Researcher: The target is an integrase core domain-containing protein from Bacilli.

Target sequence: MSVLVSDLTYVKVGNRWNYICFLIDLYNREIVGYSIGEKKDAALVQRAFASVKYPLGQVKVFHTNRGSEFKNVGIDELLSKYKIKRSLSQKGDPYDNAVAEATFKILKKVV

Starting antibody Fv: VH: EVQLVESGGGLVKPGGSLRLSCAASGYFFLIHQIHWVRQAPGKGLEWIGYILPLIDQIHYNEKFKTRFTISVDKAKNSAYLQMNSLRAEDTAVYYCTREGEPESGFLYWGQGTLVTVSS VL: DIQMTQSPSSLSASVGDRVTITCRASEDIDDELAWYQQKPGKVPKLLIYDADTLETGVPSRFSGTGSGTDYTLTISSLQPEDVATYFCQQFKSGPTTFGQGTKLEIK

Folding the sequences together gives this model.
């Protein structure tokens, strides 16, 4: 589990739409952690990390988009603690967008 | 493309049991509610309940709660409807269905499976 | 539970006619209403969601209006392929419930 990919989407819980943040091991295409909440924020992402059952010390890269829920001091401190390198998609970069889209399509196929 | 396929319907005597299956594909199974709806012959639609697979959150129409159980097998991307103590009035086509995102209605339907409860 | 009452129960009309079907909720559903078409021997098809929003691929002769407790499905010019039973559904609260249906036939 050397590369984690994360993104957010919506999940309907009861009659209310929430955000879900999930963490995917890029190699085996498994969800290794997730969190659900009403707010799209850093706390949502931090809870997803806290849910991971495996040692985070094996993670080398954390790949996300540039959303403020990922790019902030709280997530910086978390990544620094585990010596995880941040990888961010670039705004308008077709390559980084294609990686993010391919990951979402893999989730649809794997699950 | 989103696909839902029901199976397991058939003829059963009153008081009997039957388990229906719904095989889902083409979407992120874990994060979408999957609903069961039935339709008696020549009648309208009746909602039974749903499950959100990721967290095993289940809600039932109170009418069915004591006799019907909804479950999932996450590894098979499948939902189940266990029906016990069946009665003649349970004779219907049973559908699994899913809402469209962000639509507020059932966009995706399986073909349905017929359950007949008769002596 | 919110009860949904459709009117009329059945209806016969000619090709080209304007057809209206109404749906009344027992309490305010705040536009959280869908319309379905079910042709004989087929599964239900979503036509309209959120009371007035047409689902992709549905012909523009279909439209939805209404608010609060009273909602209407309109077919502006009836076509032969519109022979079906039409259902409304509320998803505002409690168990989601459907109207009893309106059978539409061509004369």
């Amino acid at each position: 589990m050397s590369v984690l990919v994360s993104d957010l989407t919506y999940v309907k819980v009861g009659n209310r739409w929430n955000y879900i943040c999930f963490l995917i091991d890029l190699y085996n295409r498994e969800i290794v952690g997730y969190s659900i909440g009403e707010k799209k924020d850093a706390a949502l992402v931090q809870r997803a990390f806290a849910s991971v059952k495996y040692p985070l010390g094996q993670v080398k890269v954390f790949h996300t988009n540039r959303g403020s829920e990922f790019k902030n001091v709280g997530i910086d401190e978390l990544l620094s603690k585990y010596k995880i390198k941040r990888s961010l998609s670039q705004k308008g970069d077709p390559y980084d967008n294609a990686v993010a889209e391919a990951t979402f399509k893999i989730l649809k196929k794997v699950v | 493309e989103v696909q839902l396929v029901e199976s397991g319907g058939g003829l059963v005597k009153p008081g009997g049991s039957l388990r229906l299956s719904c095989a889902a594909s083409g979407y992120f199974f874990l994060i979408h509610q999957i609903h069961w709806v039935r339709q008696a012959p020549g009648k309208g639609l009746e909602w039974i309940g749903y499950i959100l697979p990721l967290i095993d959150q289940i809600h039932y129409n109170e009418k069915f709660k004591t006799r019907f159980t909804i479950s999932v097998d996450k590894a098979k991307n499948s939902a189940y409807l266990q029906m016990n103590s069946l009665r003649a009035e349970d004779t219907a086509v049973y559908y699994c269905t899913r809402e469209g995102e962000p639509e507020s209605g059932f966009l995706y339907w399986g073909q349905g499976t017929l359950v007949t409860v008769s002596s | 539970d919110i009860q949904m009452t459709q009117s009329p129960s059945s209806l016969s009309a000619s090709v080209g006619d304007r057809v209206t079907i109404t749906c009344r909720a027992s309490e305010d559903i705040d536009d959280e209403l869908a319309w379905y078409q079910q042709k004989p021997g087929k599964v239900p098809k979503l036509l309209i969601y959120d009371a007035d929003t047409l689902e992709t691929g549905v012909p523009s002769r279909f439209s939805g209006t209404g608010s609060g407790t009273d909602y209407t499905l309109t077919i502006s010019s009836l076509q032969p392929e519109d022979v079906a039973t039409y259902f409304c559904q509320q998803f505002k609260s409690g168990p989601t419930t459907f109207g009893q249906g309106t059978k539409l036939e061509i004369k």

Modeller: None of these binders has been made or tested, so every structure and outcome is a prediction.

Researcher: Numbering each chain sequentially, the first variant is heavy G26Y/Q57T. G26 grazes target K108, and Q57 hydrogen-bonds to the backbone of target G14. How does it fare against the start?

Modeller: It is predicted to fare worse, with no reliable placement on the target. Threonine may be too short to reach G14, or tyrosine may not suit a glycine's place in the loop.

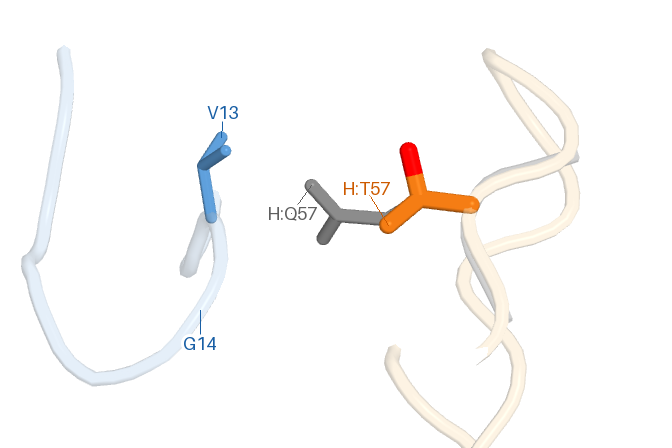
Heavy Q57T near target V13 and G14, with the old side chain gray, the new one orange and target residues blue. The close-ups each come from a single predicted structure, whose polar contacts are dashed; the discussion ignores those that don't recur across predictions.

Researcher: Heavy L54 rests against target Y34, and heavy E99 forms a salt bridge with target K12. Is L54V/E99W an upgrade?

Modeller: No, a large predicted downgrade, without a trustworthy pose. Tryptophan cannot pair with the lysine's charge and valine has less reach, so either could be responsible. The start remains the incumbent.

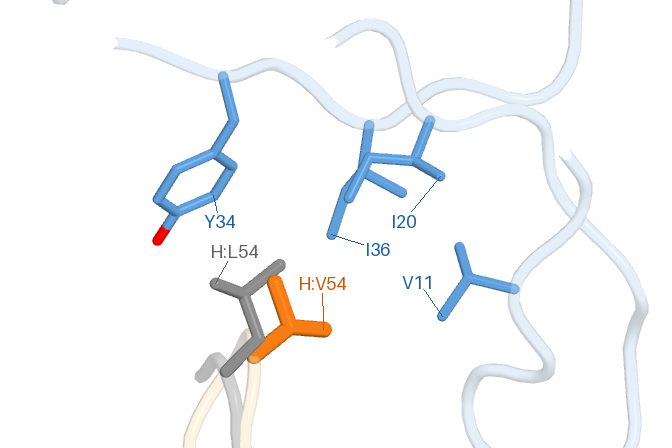
Heavy L54V, overlaid on the earlier pose, near target V11, I20, Y34 and I36.

Researcher: Does heavy L54I with light T96N strengthen the hold? L54 lies against target Y34, while T96 has no lasting contact.

Modeller: Yes, predicted binding strengthens, and this becomes the incumbent. I54 keeps the packing and adds a backbone hydrogen bond to Y34. N96 hydrogen-bonds to target N15, and heavy Y50 to the backbone of target G14. The added bonds probably help, though the two changes can't be separated.

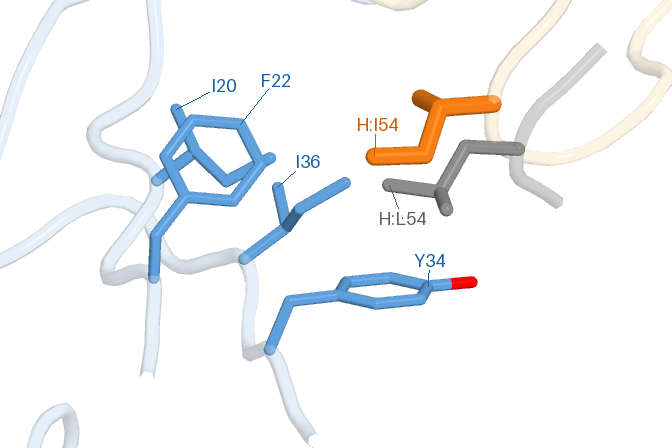
Heavy L54I among target I20, F22, Y34 and I36.

Researcher: Heavy E103 brushes target W17, and light F91 makes a backbone hydrogen bond to target N15. How does heavy E103R with light F91Y compare?

Modeller: About equally in the predictions, so the incumbent stays. Both contacts persist, perhaps because one is marginal and the other uses backbone. Heavy E101 and S104 gain hydrogen bonds to target T9 and K12, to no net benefit.

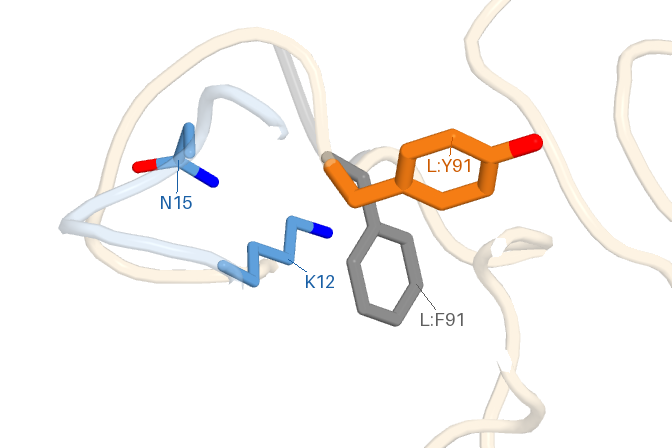
Light F91Y near target K12 and N15.

Researcher: Is heavy I55E with light G94F an upgrade? I55 skims target V13, Y34 and I36, and G94 has a backbone hydrogen bond to target N15.

Modeller: Yes, a predicted upgrade, and both carry forward. E55 hydrogen-bonds to Y34 and packs against I36, while F94 covers target G14 and N15. Heavy F29 also meets target V110. The closer fit seems to outweigh losses, including heavy Q57's bond to G14.

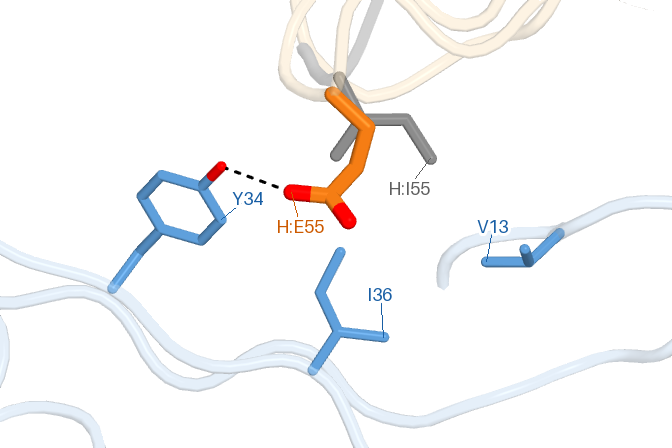
Heavy I55E beside target V13, Y34 and I36.

Researcher: In heavy CDR3, G100 makes no regular contact and E103 only brushes target W17. Does G100R/E103Q strengthen binding?

Modeller: No, predicted binding gets far weaker, and the pose is uncertain. Position 103 has already tolerated arginine, so I suspect G100R, which could distort the loop or bring positive charge near target K12.

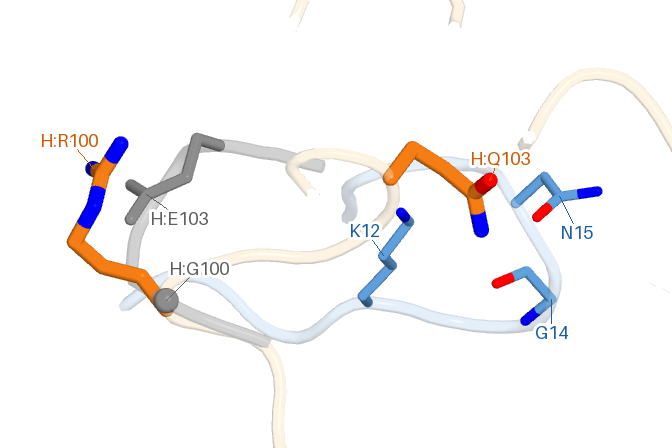
Heavy G100R/E103Q, overlaid on the earlier pose, near target K12, G14 and N15.

Researcher: Heavy F28 nestles against target F22, I31 and I106, and heavy E55 engages target Y34 and I36. How does F28Y/E55D fare?

Modeller: Worse, by prediction. Y28 packs against I106 and target L107, while D55 loses the hydrogen bond and hardly reaches either partner. Aspartate is probably too short, and tyrosine's hydroxyl may suit the nonpolar patch poorly.

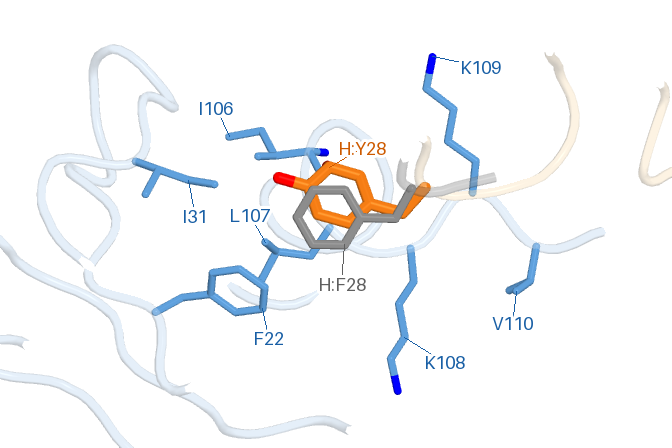
Heavy F28Y near target F22, I31 and I106 through V110.

Researcher: Is heavy L52R/P102E an upgrade? L52 sits against target V11, and P102 has a backbone hydrogen bond to target W17.

Modeller: No, a steep downgrade in the modelling, with no dependable pose. Arginine puts charge against a nonpolar strand residue, and removing proline may loosen CDR3. Either could explain it.

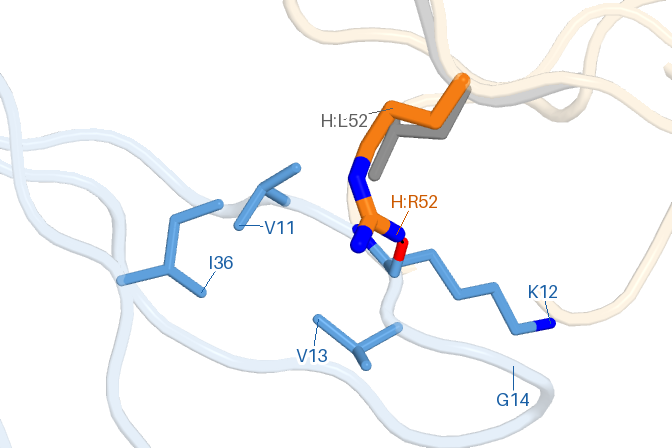
Heavy L52R near target V11 through G14 and I36.

Researcher: Heavy F29 leans on target V110, and heavy I54 packs and hydrogen-bonds with target Y34. Does F29A/I54T tighten the hold?

Modeller: No, binding is expected to be much weaker, and no convincing pose emerges. Both changes remove nonpolar surface, and threonine brings a hydroxyl into hydrophobic surroundings, which may be costly.

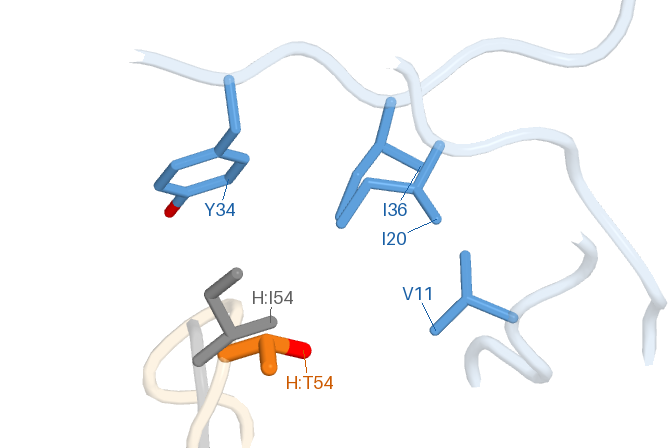
Heavy I54T, overlaid on the earlier pose, near target V11, I20, Y34 and I36.

Researcher: Heavy G26 now grazes target V110 and V111, and light F91 grazes target N15. How does heavy G26R with light F91L compare?

Modeller: It comes out about equal in the predictions and isn't kept. R26 just reaches V111, and L91 just reaches N15. Both side chains seem peripheral in this pose.

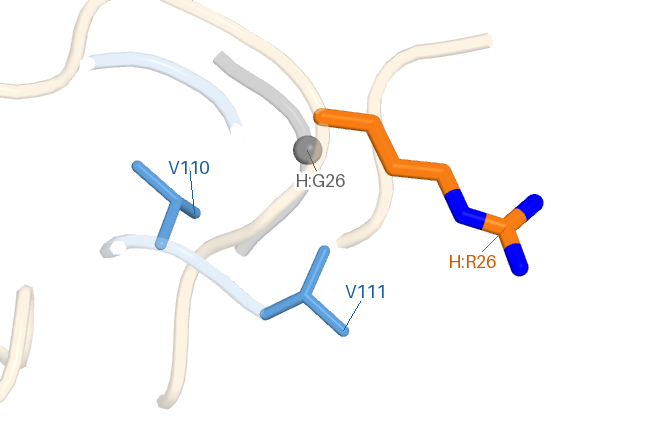
Heavy G26R near target V110 and V111.

Researcher: Light F94 covers target G14 and N15, while light N96 now only skims N15. Is F94G/N96F an upgrade?

Modeller: No, a predicted downgrade. G94 has no stable contact, and F96 hardly meets N15. A ring at 96 apparently cannot replace the one at 94, although losing asparagine may also matter.

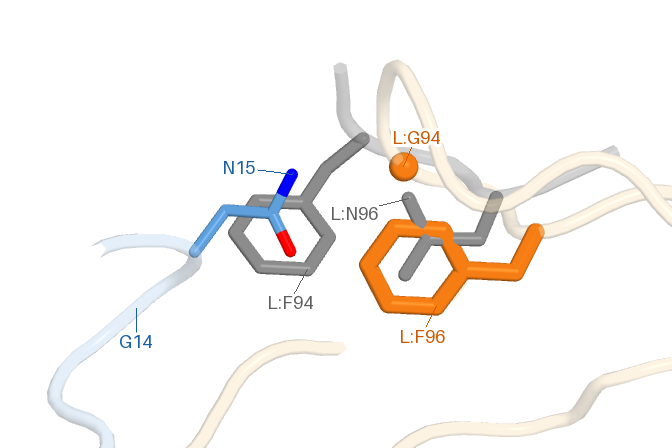
Light F94G/N96F near target G14 and N15.

Researcher: Does heavy G26R/F29S strengthen binding? G26 lightly touches target V110 and V111, and F29 packs against V110.

Modeller: No, predicted binding stays roughly where it was, so the incumbent holds. S29 only grazes target I106 and L107, and heavy F28 leaves its nonpolar patch. But R26 and F28 form backbone hydrogen bonds with target V110 and K108, and heavy Y27 gains packing. The rearrangement seems an even trade.

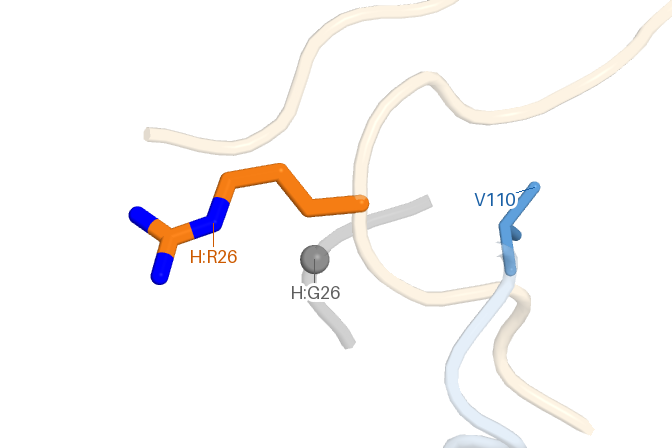
Heavy G26R near target V110, with the old binder overlaid on the new pose.

Researcher: Heavy F28 contacts target F22, I31 and I106, and heavy F29 contacts target V110. How does F28V/F29A fare?

Modeller: About equally in the modelling, and it isn't adopted. Neither new residue keeps a contact, but the pose shifts: heavy I31 meets target I20, and heavy P102 meets target Y10 and W17, perhaps compensating. F29A being tolerated here points toward I54T in the earlier loss, though the context differs.

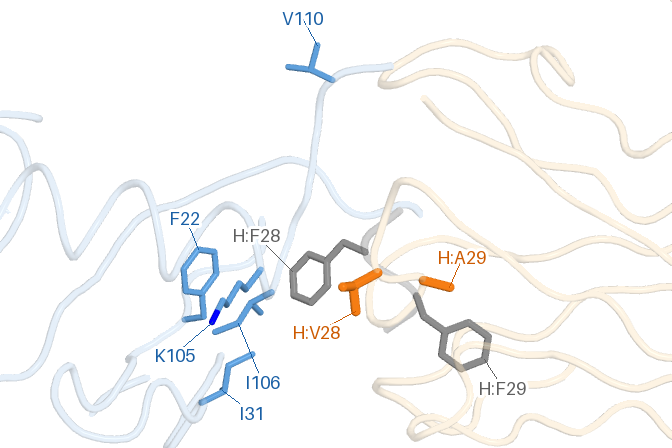
Heavy F28V/F29A near target F22, I31, K105, I106 and V110.

Researcher: Is heavy Y27S with light F91Y an upgrade? Y27 brushes target V110, and F91 brushes target N15.

Modeller: Yes, a predicted upgrade and the new incumbent. S27 packs against target K108, and Y91 makes a backbone hydrogen bond to N15. Heavy F28 leaves its old patch for target F104, K108 and V111. The small serine may let CDR1 settle against the helix. F91Y brought no gain earlier, but with a different partner and background, so the credit is uncertain.

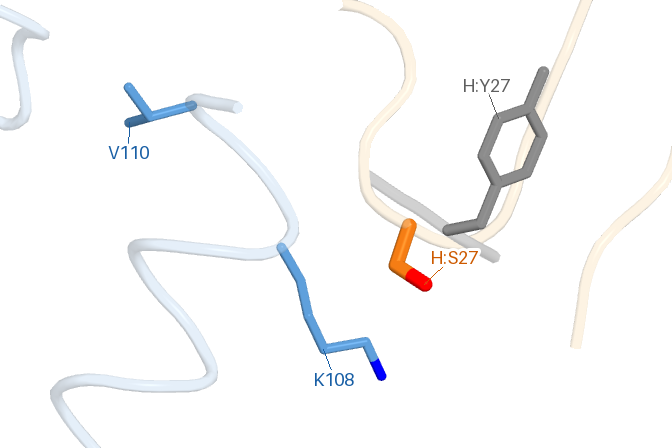
Heavy Y27S near target K108 and V110.

Researcher: Heavy L52 rests on target V11, and light E32 skims target N15. Does heavy L52A with light E32W strengthen the hold?

Modeller: No, predicted binding weakens sharply, with no reliable pose. Alanine probably leaves a gap over V11, while tryptophan could crowd the N15 loop.

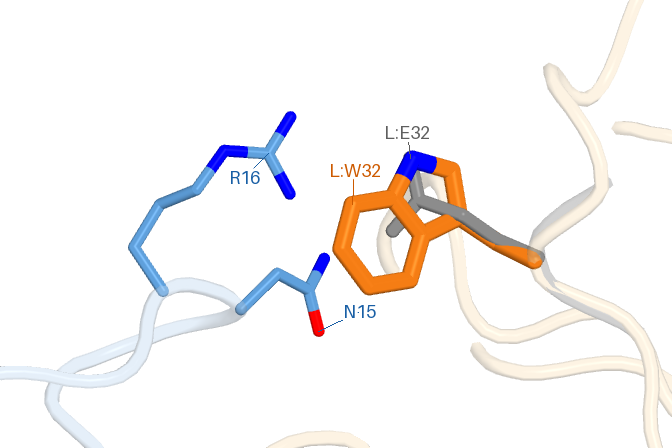
Light E32W, overlaid on the earlier pose, near target N15 and R16.

Researcher: Heavy F29 now shares a backbone hydrogen bond with target V111, and heavy I54 still holds target Y34. How does F29N/I54F compare?

Modeller: It is predicted to fare far worse. F54 packs against target I20, F22 and Y34, but its backbone bond is gone. N29 moves to target L107, and heavy S27 and F28 lose packing on the helix. The larger ring may displace the binder, or asparagine may unsettle CDR1.

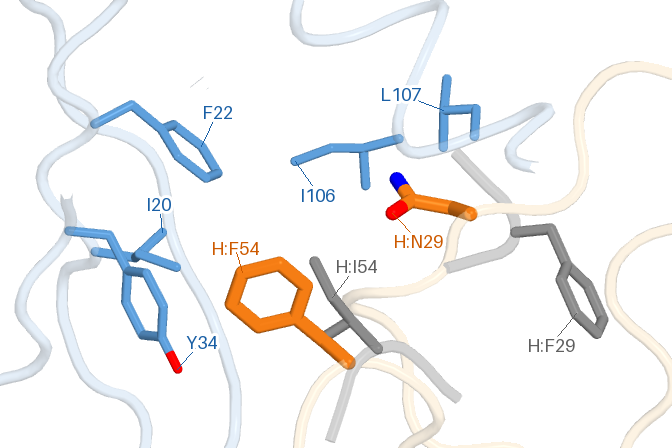
Heavy F29N/I54F near target I20, F22, Y34, I106 and L107, with the old binder overlaid on the new pose.

Researcher: Which design is best overall?

Modeller: The one carrying heavy Y27S/L54I/I55E and light F91Y/G94F/T96N. It is predicted to be far better than the start, with a confidently modelled interface.

Final sequence: VH: EVQLVESGGGLVKPGGSLRLSCAASGSFFLIHQIHWVRQAPGKGLEWIGYILPIEDQIHYNEKFKTRFTISVDKAKNSAYLQMNSLRAEDTAVYYCTREGEPESGFLYWGQGTLVTVSS VL: DIQMTQSPSSLSASVGDRVTITCRASEDIDDELAWYQQKPGKVPKLLIYDADTLETGVPSRFSGTGSGTDYTLTISSLQPEDVATYFCQQYKSFPNTFGQGTKLEIK

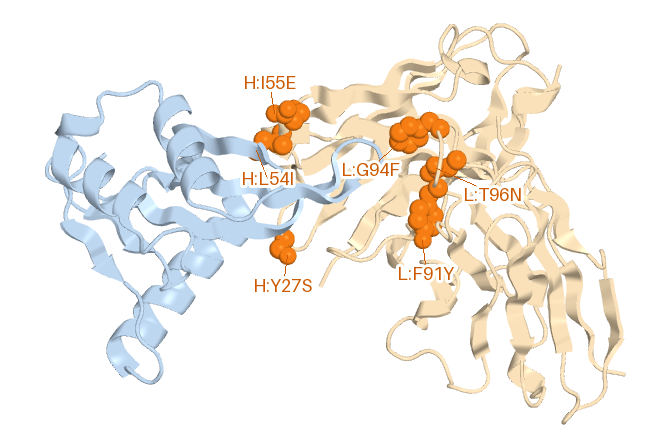
The whole final complex, with the target pale blue, the binder pale orange and changed side chains as orange spheres.

Researcher: What does this target want from a binder?

Modeller: The predictions favor medium-sized aliphatic side chains against its strands: heavy L52 on target V11 and heavy I54 on target Y34, with heavy E55 long enough to hydrogen-bond to Y34. Around target K12, they favor heavy E99's negative charge and heavy Q33's backbone-directed hydrogen bonds, while heavy E101 and P102 engage target Y10 and W17.

The target's G14 and N15 loop suits an aromatic at light 94, with hydrogen bonds from heavy Y50 and light Y91. At the target's C-terminal end, the preferred arrangement has a small residue at heavy 27, F28 against the helix, and backbone bonds from heavy 28 to 30, although this loop tolerates other arrangements.

The predictions argue against charging or truncating heavy 52, putting smaller, polar or aromatic residues at 54, shortening 55, enlarging G100, or removing heavy E99 or light F94. Every change comes paired with another, so these single-position preferences are inferences.